The target was a thiamine-binding protein domain-containing protein.

Target sequence: MRLRVEFTTEPFDLDEAPPHALVAREVIEGAELDAVDVGPFGNTVEGGADSVLTAVDALLRKALDAGATRVSLQVNVIGEEEGG

Starting antibody Fv, numbered sequentially along each chain: VH: QVQLVQSGAEVKKPGASVKVSCKVSGYTSTTYPMHWVRQAPGKGLEWMGGFAYLAERAIYAQKFQGRVTMTEDTSTDTAYMELSSLRSEDTAVYYCATDVRVFHRVHGRTTYERSVVWGQGTTVTVSS VL: QSALTQPASVSGSPGQSITISCTGTSSDIGGYDYFSWYQQHPGKAPKLMIYDVSKRPSGVSNRFSGSKSGNTASLTISGLQAEDEADYYCSSYTWSGRWVFGTGTKVTVL

Folding the sequences together gives this model.
Amino acid sequence: MRLRVEFTTEPFDLDEAPPHALVAREVIEGAELDAVDVGPFGNTVEGGADSVLTAVDALLRKALDAGATRVSLQVNVIGEEEGG
Amino acid sequence: QVQLVQSGAEVKKPGASVKVSCKVSGYTSTTYPMHWVRQAPGKGLEWMGGFAYLAERAIYAQKFQGRVTMTEDTSTDTAYMELSSLRSEDTAVYYCATDVRVFHRVHGRTTYERSVVWGQGTTVTVSS
Amino acid sequence: QSALTQPASVSGSPGQSITISCTGTSSDIGGYDYFSWYQQHPGKAPKLMIYDVSKRPSGVSNRFSGSKSGNTASLTISGLQAEDEADYYCSSYTWSGRWVFGTGTKVTVL
């Protein structure tokens, strides 16, 4: 089973990257994932379910510990092969 | 594929408000932000703000803070931008735009493609 | 509100290569490699030519290429053609997702 997780940590709309955003970025860029996109509108990760869920657990713990007051996520099951 | 169709041209008097709509077709994801960008005659592109769908809130350019409201109606797949207290300097073409991102996985490799889709623009003229 | 700095105009003869620069501050760019370039013909909406510094969308000629060094992005148009005469805008995003456009460059084909 493969997953795509999209997430945002708050507060955002700041002049500088807050510590919780930097920590979340560090977690997902250091994880063994198939795809990572770090962006101003949120972050997206893809991979096998075990790897993605392990990364999500770490990002939640570390982002909240770093001062995030909200983490919003969406988890989707995605196909293994792209047809078309 | 995603297409954005905006409401028609408007003529307004100073002090009035305008509400421009942007209907999304082919929209299949909640992660695509909707931006509003305007362009005064002979001038450059000016970002007005955007709606961050996952966080469910708008971020406005400082210049428009207090005069602009950006909303979405998911039942009709339509985004709205309302600008109040209009003045002649607000005469411009108003665009909606969305940033579409797609990951493709082929042979165990993930590739990334990105597109920005623009509406056709809505001309707003503010004249006394 | 800040803007990325571009030259006001650039000109070239058909077949030549031209380059348009786009410079921002660290706060304008937010530590992302999300420089994009847009072509705009009169009366038309902007069209994405380059994203993520150097990638081309499907349907964009390989005559268009992008690069960056530090806080300066560059768009190069090789084999200049009459239809390349347009306004060109770069863009980036701040850390908070504020979309920052360049001041615009008018390209004239002589």

All structures and binding effects described here are computed predictions, not experimental measurements.

## Heavy Thr31 and Leu54

Serine in place of heavy Thr31, with valine in place of heavy Leu54, made little difference in silico, and the parent sequence was kept. Serine preserved the hydrogen bond to target Glu6 but not the packing. Valine traded leucine's contacts with target Glu6 and Phe7 for Ser72 and Leu73, apparently an even exchange.

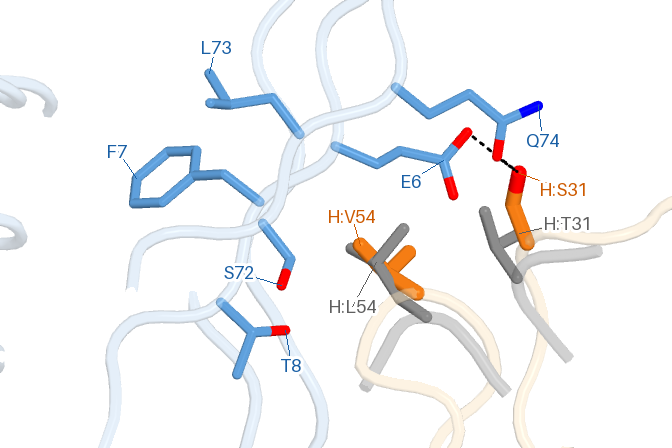
Heavy Leu54 to valine and Thr31 to serine near target Glu6, Phe7 and Ser72, with old side chains gray, new ones orange and target residues blue. These views use one predicted model apiece and draw its polar contacts as dashes; a bond that most other predictions lack is treated as absent in the text.

## Light Tyr93

The calculation was indifferent to phenylalanine in place of light Tyr93, which was not adopted. Either ring rested against target Pro40, suggesting that the hydroxyl contributed little.

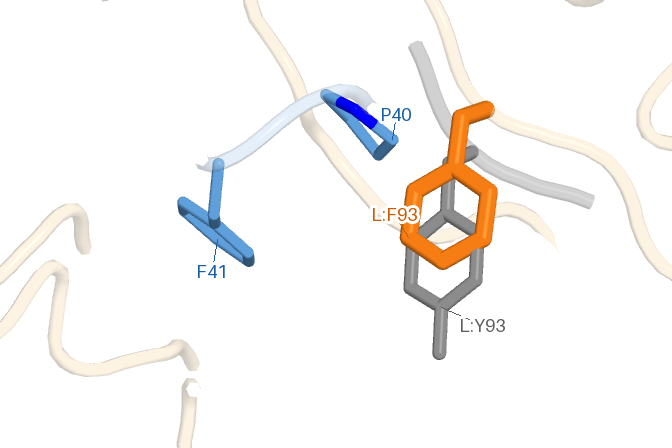
Light Tyr93 to phenylalanine beside target Pro40 and Phe41.

## Heavy His104 and light Ser96

A mutant with phenylalanine in place of heavy His104 and leucine in place of light Ser96 underperformed in silico. The histidine had grazed target Glu82, and the serine had touched target Asp13. The mutant could not be placed reliably on the target, so its contacts offered no explanation.

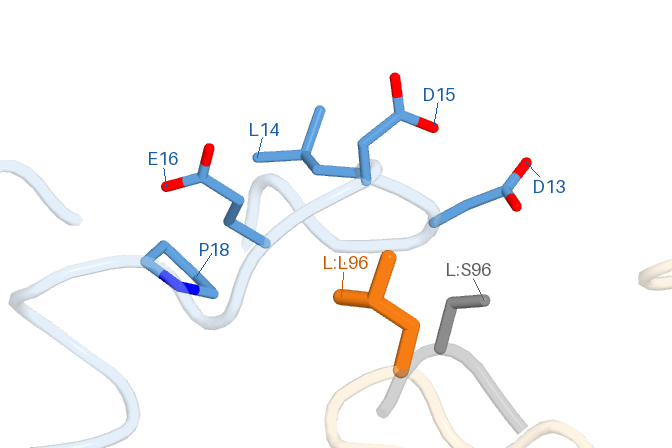
Light Ser96 to leucine near target Asp13 and Leu14.

## Heavy Thr31 and Tyr112

Serine in place of heavy Thr31 and isoleucine in place of heavy Tyr112 were favored by the calculation and entered the parent sequence. Serine only brushed target Glu6, giving up threonine's hydrogen bond. Tyrosine had leaned on target Asp37, whereas isoleucine met Ala35, plausibly a good nonpolar match, though neither substitution was tested alone.

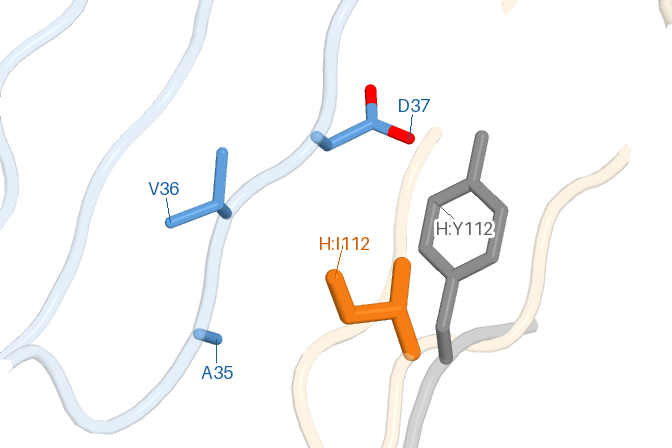
Heavy Tyr112 to isoleucine alongside target Ala35, Val36 and Asp37.

## Heavy Ala52 and Arg57

With phenylalanine in place of heavy Ala52 and lysine in place of heavy Arg57, the mutant outperformed the parent sequence in silico and replaced it. Alanine had reached only target Phe41, while the larger ring also reached Phe12. Lysine maintained arginine's salt bridge to target Glu10 and its contact with Phe12. Fuller aromatic packing may have helped, as may new hydrogen bonds from heavy Ser29 and Thr30 to target Glu6.

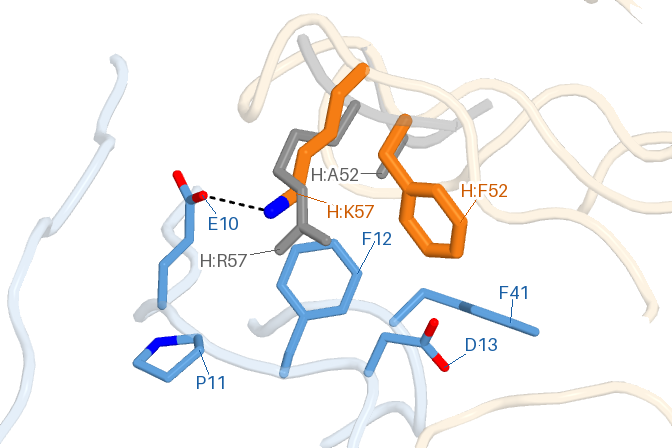
Heavy Arg57 to lysine and Ala52 to phenylalanine near target Glu10, Phe12 and Phe41.

## Heavy Tyr32, Phe52 and Arg105

Valine in place of heavy Tyr32, leucine in place of heavy Phe52 and proline in place of heavy Arg105 were together disfavored by the calculation. Valine lost tyrosine's hydrogen bond to target Asp37 and its packing against Phe41. Leucine held target Phe41 but exchanged Phe12 for Thr8. Uncharged proline could not reproduce arginine's salt bridges to target Asp34 and Glu80. Any of these losses could have mattered.

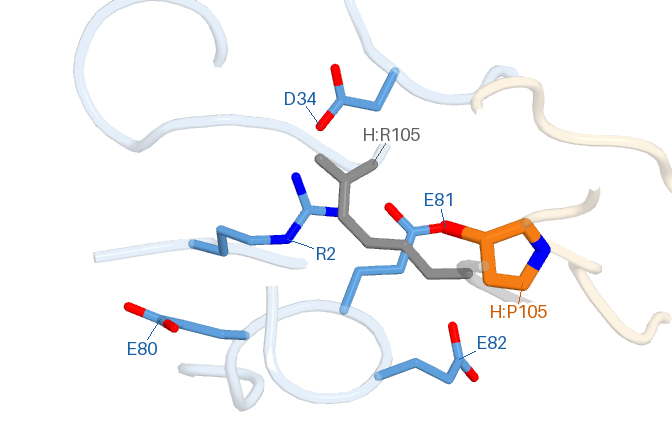
Heavy Arg105 to proline near target Arg2, Asp34 and Glu80.

## Heavy Val102 and Phe103

Isoleucine in place of heavy Val102, with serine in place of heavy Phe103, roughly matched the parent sequence in silico and was not carried forward. Position 102 made no lasting contact either way. Serine replaced the ring's packing across target Ala35, Thr44 and Glu46 with a hydrogen bond to Glu46, which may have compensated.

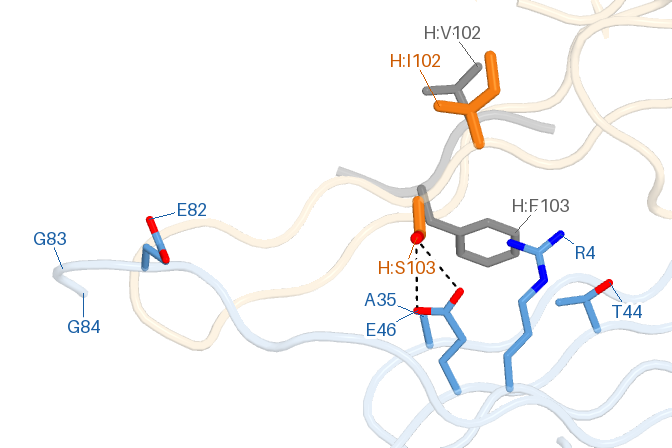
Heavy Phe103 to serine and Val102 to isoleucine near target Ala35, Thr44 and Glu46.

## Heavy Phe103, Val106 and Ile112

A heavy chain carrying leucine in place of Phe103, isoleucine in place of Val106 and leucine in place of Ile112 underperformed in silico. Leu103 scarcely reached target Glu46, position 106 remained peripheral, and Leu112 kept target Asp37 but lost Ala35. Heavy Arg105 also lost its salt bridge to target Asp34. These conservative changes seem collectively to have loosened the loop's contact.

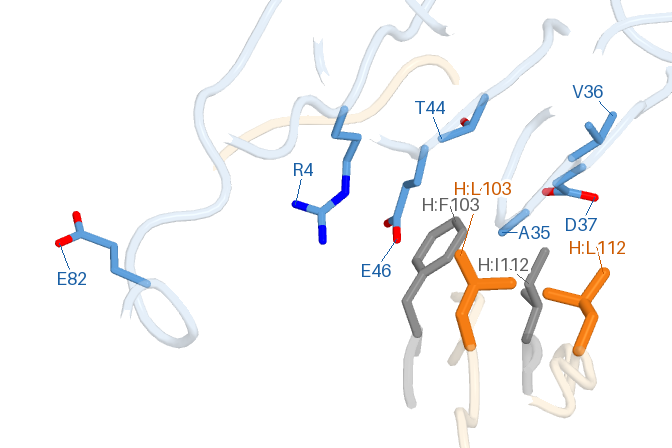
Heavy Phe103 and Ile112, each changed to leucine, near target Ala35, Asp37 and Glu46.

## Heavy Tyr27 and Phe103, light Ser96

Arginine in place of heavy Tyr27, aspartate in place of heavy Phe103 and tryptophan in place of light Ser96 were strongly disfavored by the calculation. Arginine found no steady partner, and aspartate swapped the ring's packing for a salt bridge to target Arg4. Tryptophan spread along the target loop from Leu14 to Pro18 but lost serine's hydrogen bond to the Leu14 backbone. The antibody shifted and heavy Phe52 left target Phe12, so the new contacts may have come at the expense of the overall fit.

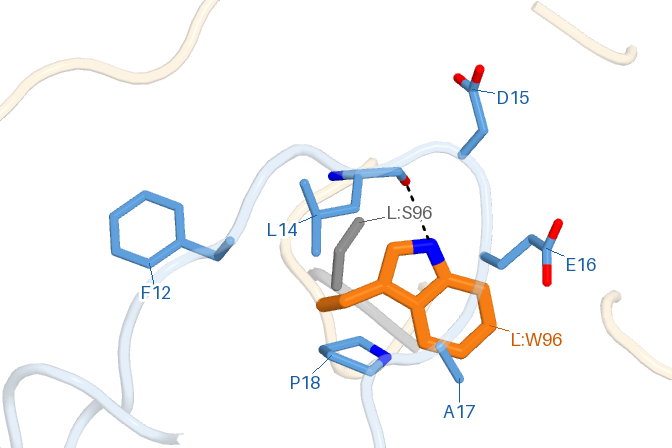
Light Ser96 to tryptophan near target Leu14, Glu16 and Pro18, with the old binder overlaid on the new pose.

## Light Gly97

Lysine in place of light Gly97 outperformed the parent sequence in silico and was retained. Glycine had only skimmed target Pro40 and Phe41. Lysine lay against target Phe12 and Pro40 and hydrogen-bonded to the Pro40 backbone. This lone substitution probably worked because lysine offers both a long hydrocarbon stem for packing and an amine for a backbone carbonyl.

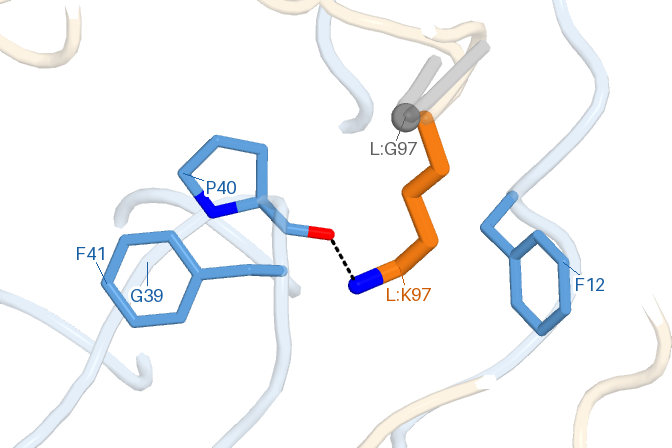
Light Gly97 to lysine beside target Phe12, Pro40 and Phe41.

## Heavy Ile59 and light Tyr93

Proline in place of heavy Ile59, with phenylalanine in place of light Tyr93, underperformed badly in silico. Proline kept target Phe12 but lost Asp13, while phenylalanine kept target Pro40 but lost Phe41. Since the light substitution had been neutral in an earlier background, suspicion falls on proline, which restricts the backbone and removes its amide hydrogen.

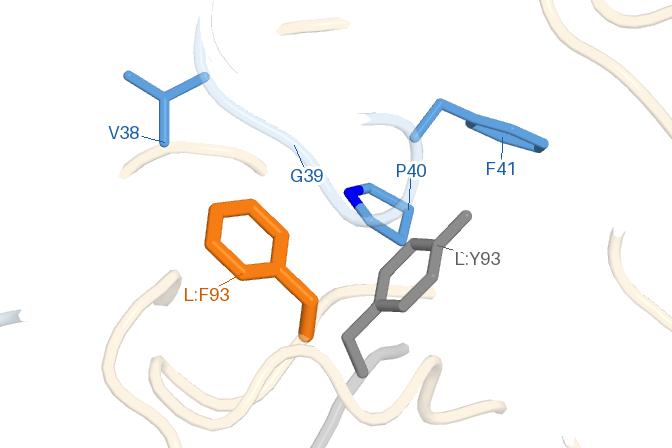
Light Tyr93 to phenylalanine beside target Gly39, Pro40 and Phe41.

## Heavy Ile112 and light Tyr93

Histidine in place of heavy Ile112 and tryptophan in place of light Tyr93 were heavily disfavored by the calculation. Histidine lost isoleucine's contacts with target Ala35 and Asp37. Tryptophan stayed on target Pro40 but touched Val38 and Gly39 instead of Phe41. Heavy Asp99 also came near target Asp37, possibly adding repulsion to the lost packing.

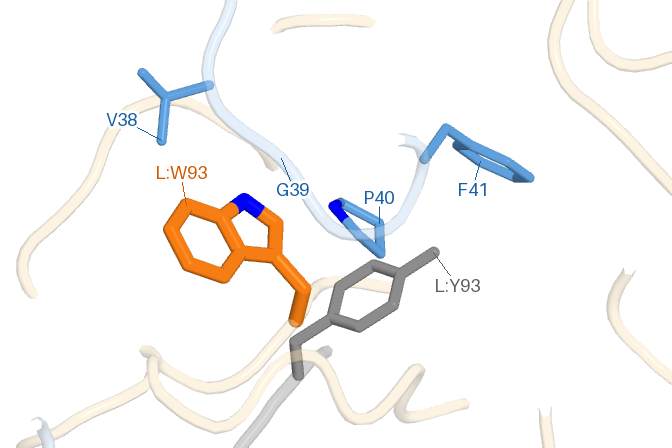
Light Tyr93 to tryptophan along target Val38 to Phe41.

## Heavy Phe103 and Thr110, light Tyr34

The mutant with asparagine in place of heavy Phe103, tyrosine in place of heavy Thr110 and phenylalanine in place of light Tyr34 greatly underperformed in silico. Asparagine hydrogen-bonded to target Glu46, as the tolerated serine had. Tyr110 left target Ala35 and reached Arg2 and Glu80. Phe34 still covered target Gly39 and Pro40 but had no hydroxyl for Arg25, one plausible contributor to the decline.

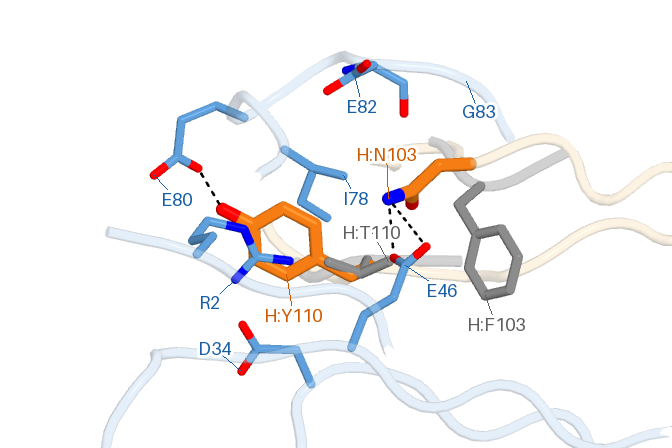
Heavy Phe103 to asparagine and Thr110 to tyrosine near target Arg2, Asp34 and Glu46.

## Heavy Leu54 and light Tyr34

Glutamine in place of heavy Leu54, paired with phenylalanine in place of light Tyr34, was disfavored by the calculation. Leucine's packing along target Glu6, Phe7 and Thr8 gave way to a Thr8 hydrogen bond and a Ser72 contact. The bond to target Arg25 vanished again, as did heavy Lys57's salt bridge to target Glu10, leaving several possible causes.

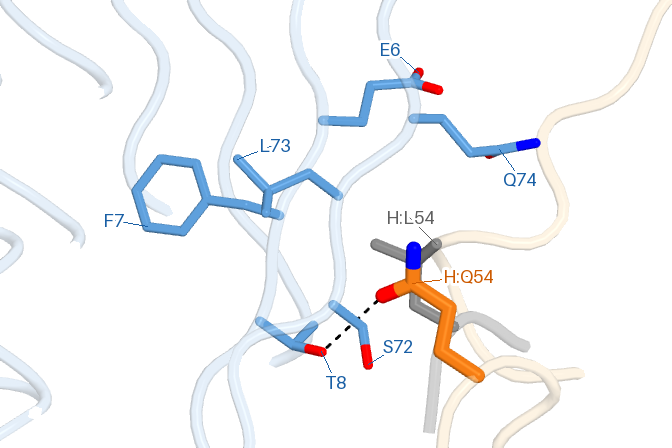
Heavy Leu54 to glutamine near target Phe7, Thr8 and Ser72.

## Heavy Ala55 and light Tyr34

With glutamine in place of heavy Ala55 and leucine in place of light Tyr34, the mutant underperformed by a wide margin in silico. Glutamine kept target Phe12, reached Glu10 and hydrogen-bonded to Thr8, but neighboring heavy Leu54 came off that strand. Light Leu34 held target Pro40 while losing Gly39 and Arg25. Every mutant lacking light Tyr34 had fallen behind, suggesting that it mattered, although it was never changed alone.

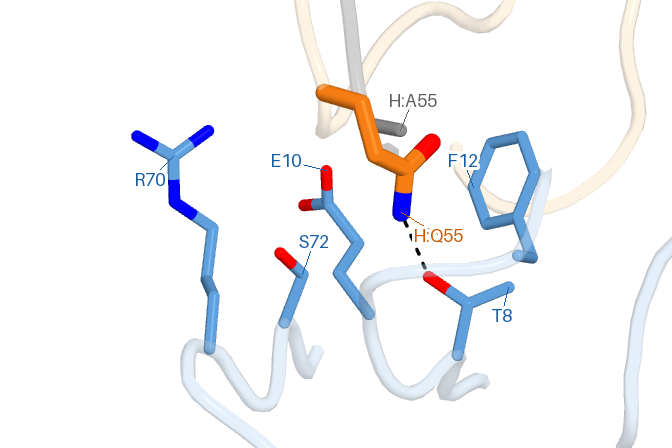
Heavy Ala55 to glutamine near target Thr8, Glu10 and Phe12.

## Heavy Ala55 and Phe103, light Tyr93

Glutamate in place of heavy Ala55, serine in place of heavy Phe103 and glutamate in place of light Tyr93 were favored by the calculation, and all joined the parent sequence. Glu55 extended alanine's contact with target Phe12 to Glu10 and Thr8, hydrogen-bonding to the latter. Ser103 again traded packing for a hydrogen bond to target Glu46, and Glu93 preserved tyrosine's contacts with target Pro40 and Phe41. The added reach at heavy 55 may have helped, but glutamine had made similar contacts in a disfavored mutant, so the cause remained uncertain.

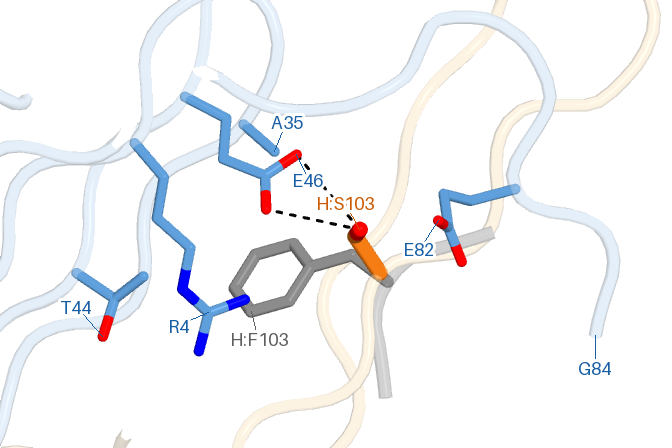
Heavy Phe103 to serine near target Ala35, Thr44 and Glu46.

## Heavy Arg109 and Thr110

Lysine in place of heavy Arg109 and histidine in place of heavy Thr110 left the prediction essentially unchanged, so the parent sequence stood. Neither residue at 109 engaged the target steadily. Histidine kept target Asp34 and exchanged Ala35 for packing and a hydrogen bond with Arg2, with no evident net benefit.

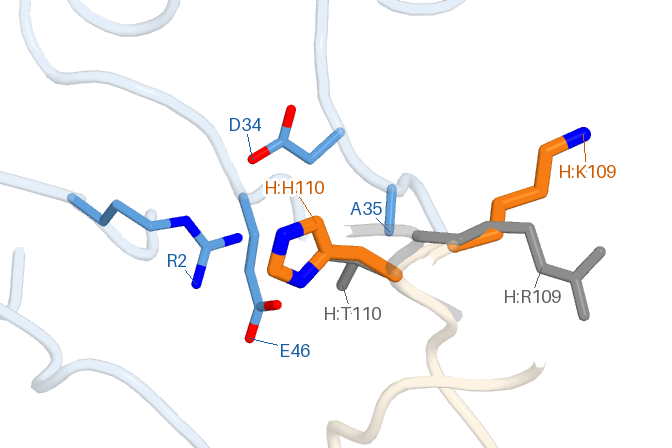
Heavy Thr110 to histidine and Arg109 to lysine near target Arg2, Asp34 and Ala35.

## The resulting design and the target's preferences

The best design far outperformed the starting antibody in silico, with a confidently predicted interface. It carried heavy Ser31, Phe52, Glu55, Lys57, Ser103 and Ile112, plus light Glu93 and Lys97.

Final sequence: VH: QVQLVQSGAEVKKPGASVKVSCKVSGYTSTSYPMHWVRQAPGKGLEWMGGFFYLEEKAIYAQKFQGRVTMTEDTSTDTAYMELSSLRSEDTAVYYCATDVRVSHRVHGRTTIERSVVWGQGTTVTVSS VL: QSALTQPASVSGSPGQSITISCTGTSSDIGGYDYFSWYQQHPGKAPKLMIYDVSKRPSGVSNRFSGSKSGNTASLTISGLQAEDEADYYCSSETWSKRWVFGTGTKVTVL

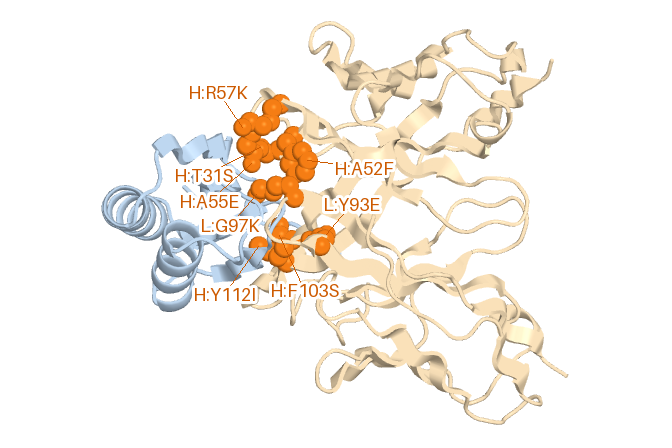
The final complex, with the target pale blue, the binder pale orange and side chains that differ from the start as orange spheres.

The predictions favor a binder that surrounds target Phe12, Pro40 and Phe41 with rings and long side chains. Heavy Tyr32, Pro33, His35 and Phe52 gather around Phe41, light Tyr34 and Trp95 cover Pro40, and heavy Ile59 meets Phe12. Lysine at light 97, which combines packing here with a hydrogen bond to the target backbone, was the only gain traced to a single substitution.

Around that core, the evidence comes from combined substitutions. It favors isoleucine at heavy 112 against target Ala35, an aliphatic residue at heavy 54, and positive charges at heavy 57 and 105 facing target Glu10 and Asp34. It also supports keeping the light Tyr34 hydroxyl for target Arg25. Heavy 103 appears to accept phenylalanine or serine, and light 93 tyrosine, phenylalanine or glutamate.

The calculation disfavored mutants that put proline at heavy 59 or 105, bulky residues at light 96, tryptophan at light 93, or leucine or histidine at heavy 112, as well as those that replaced light Tyr34. Several of them gained new contacts, so any added contact is best weighed against what the rest of the interface gives up.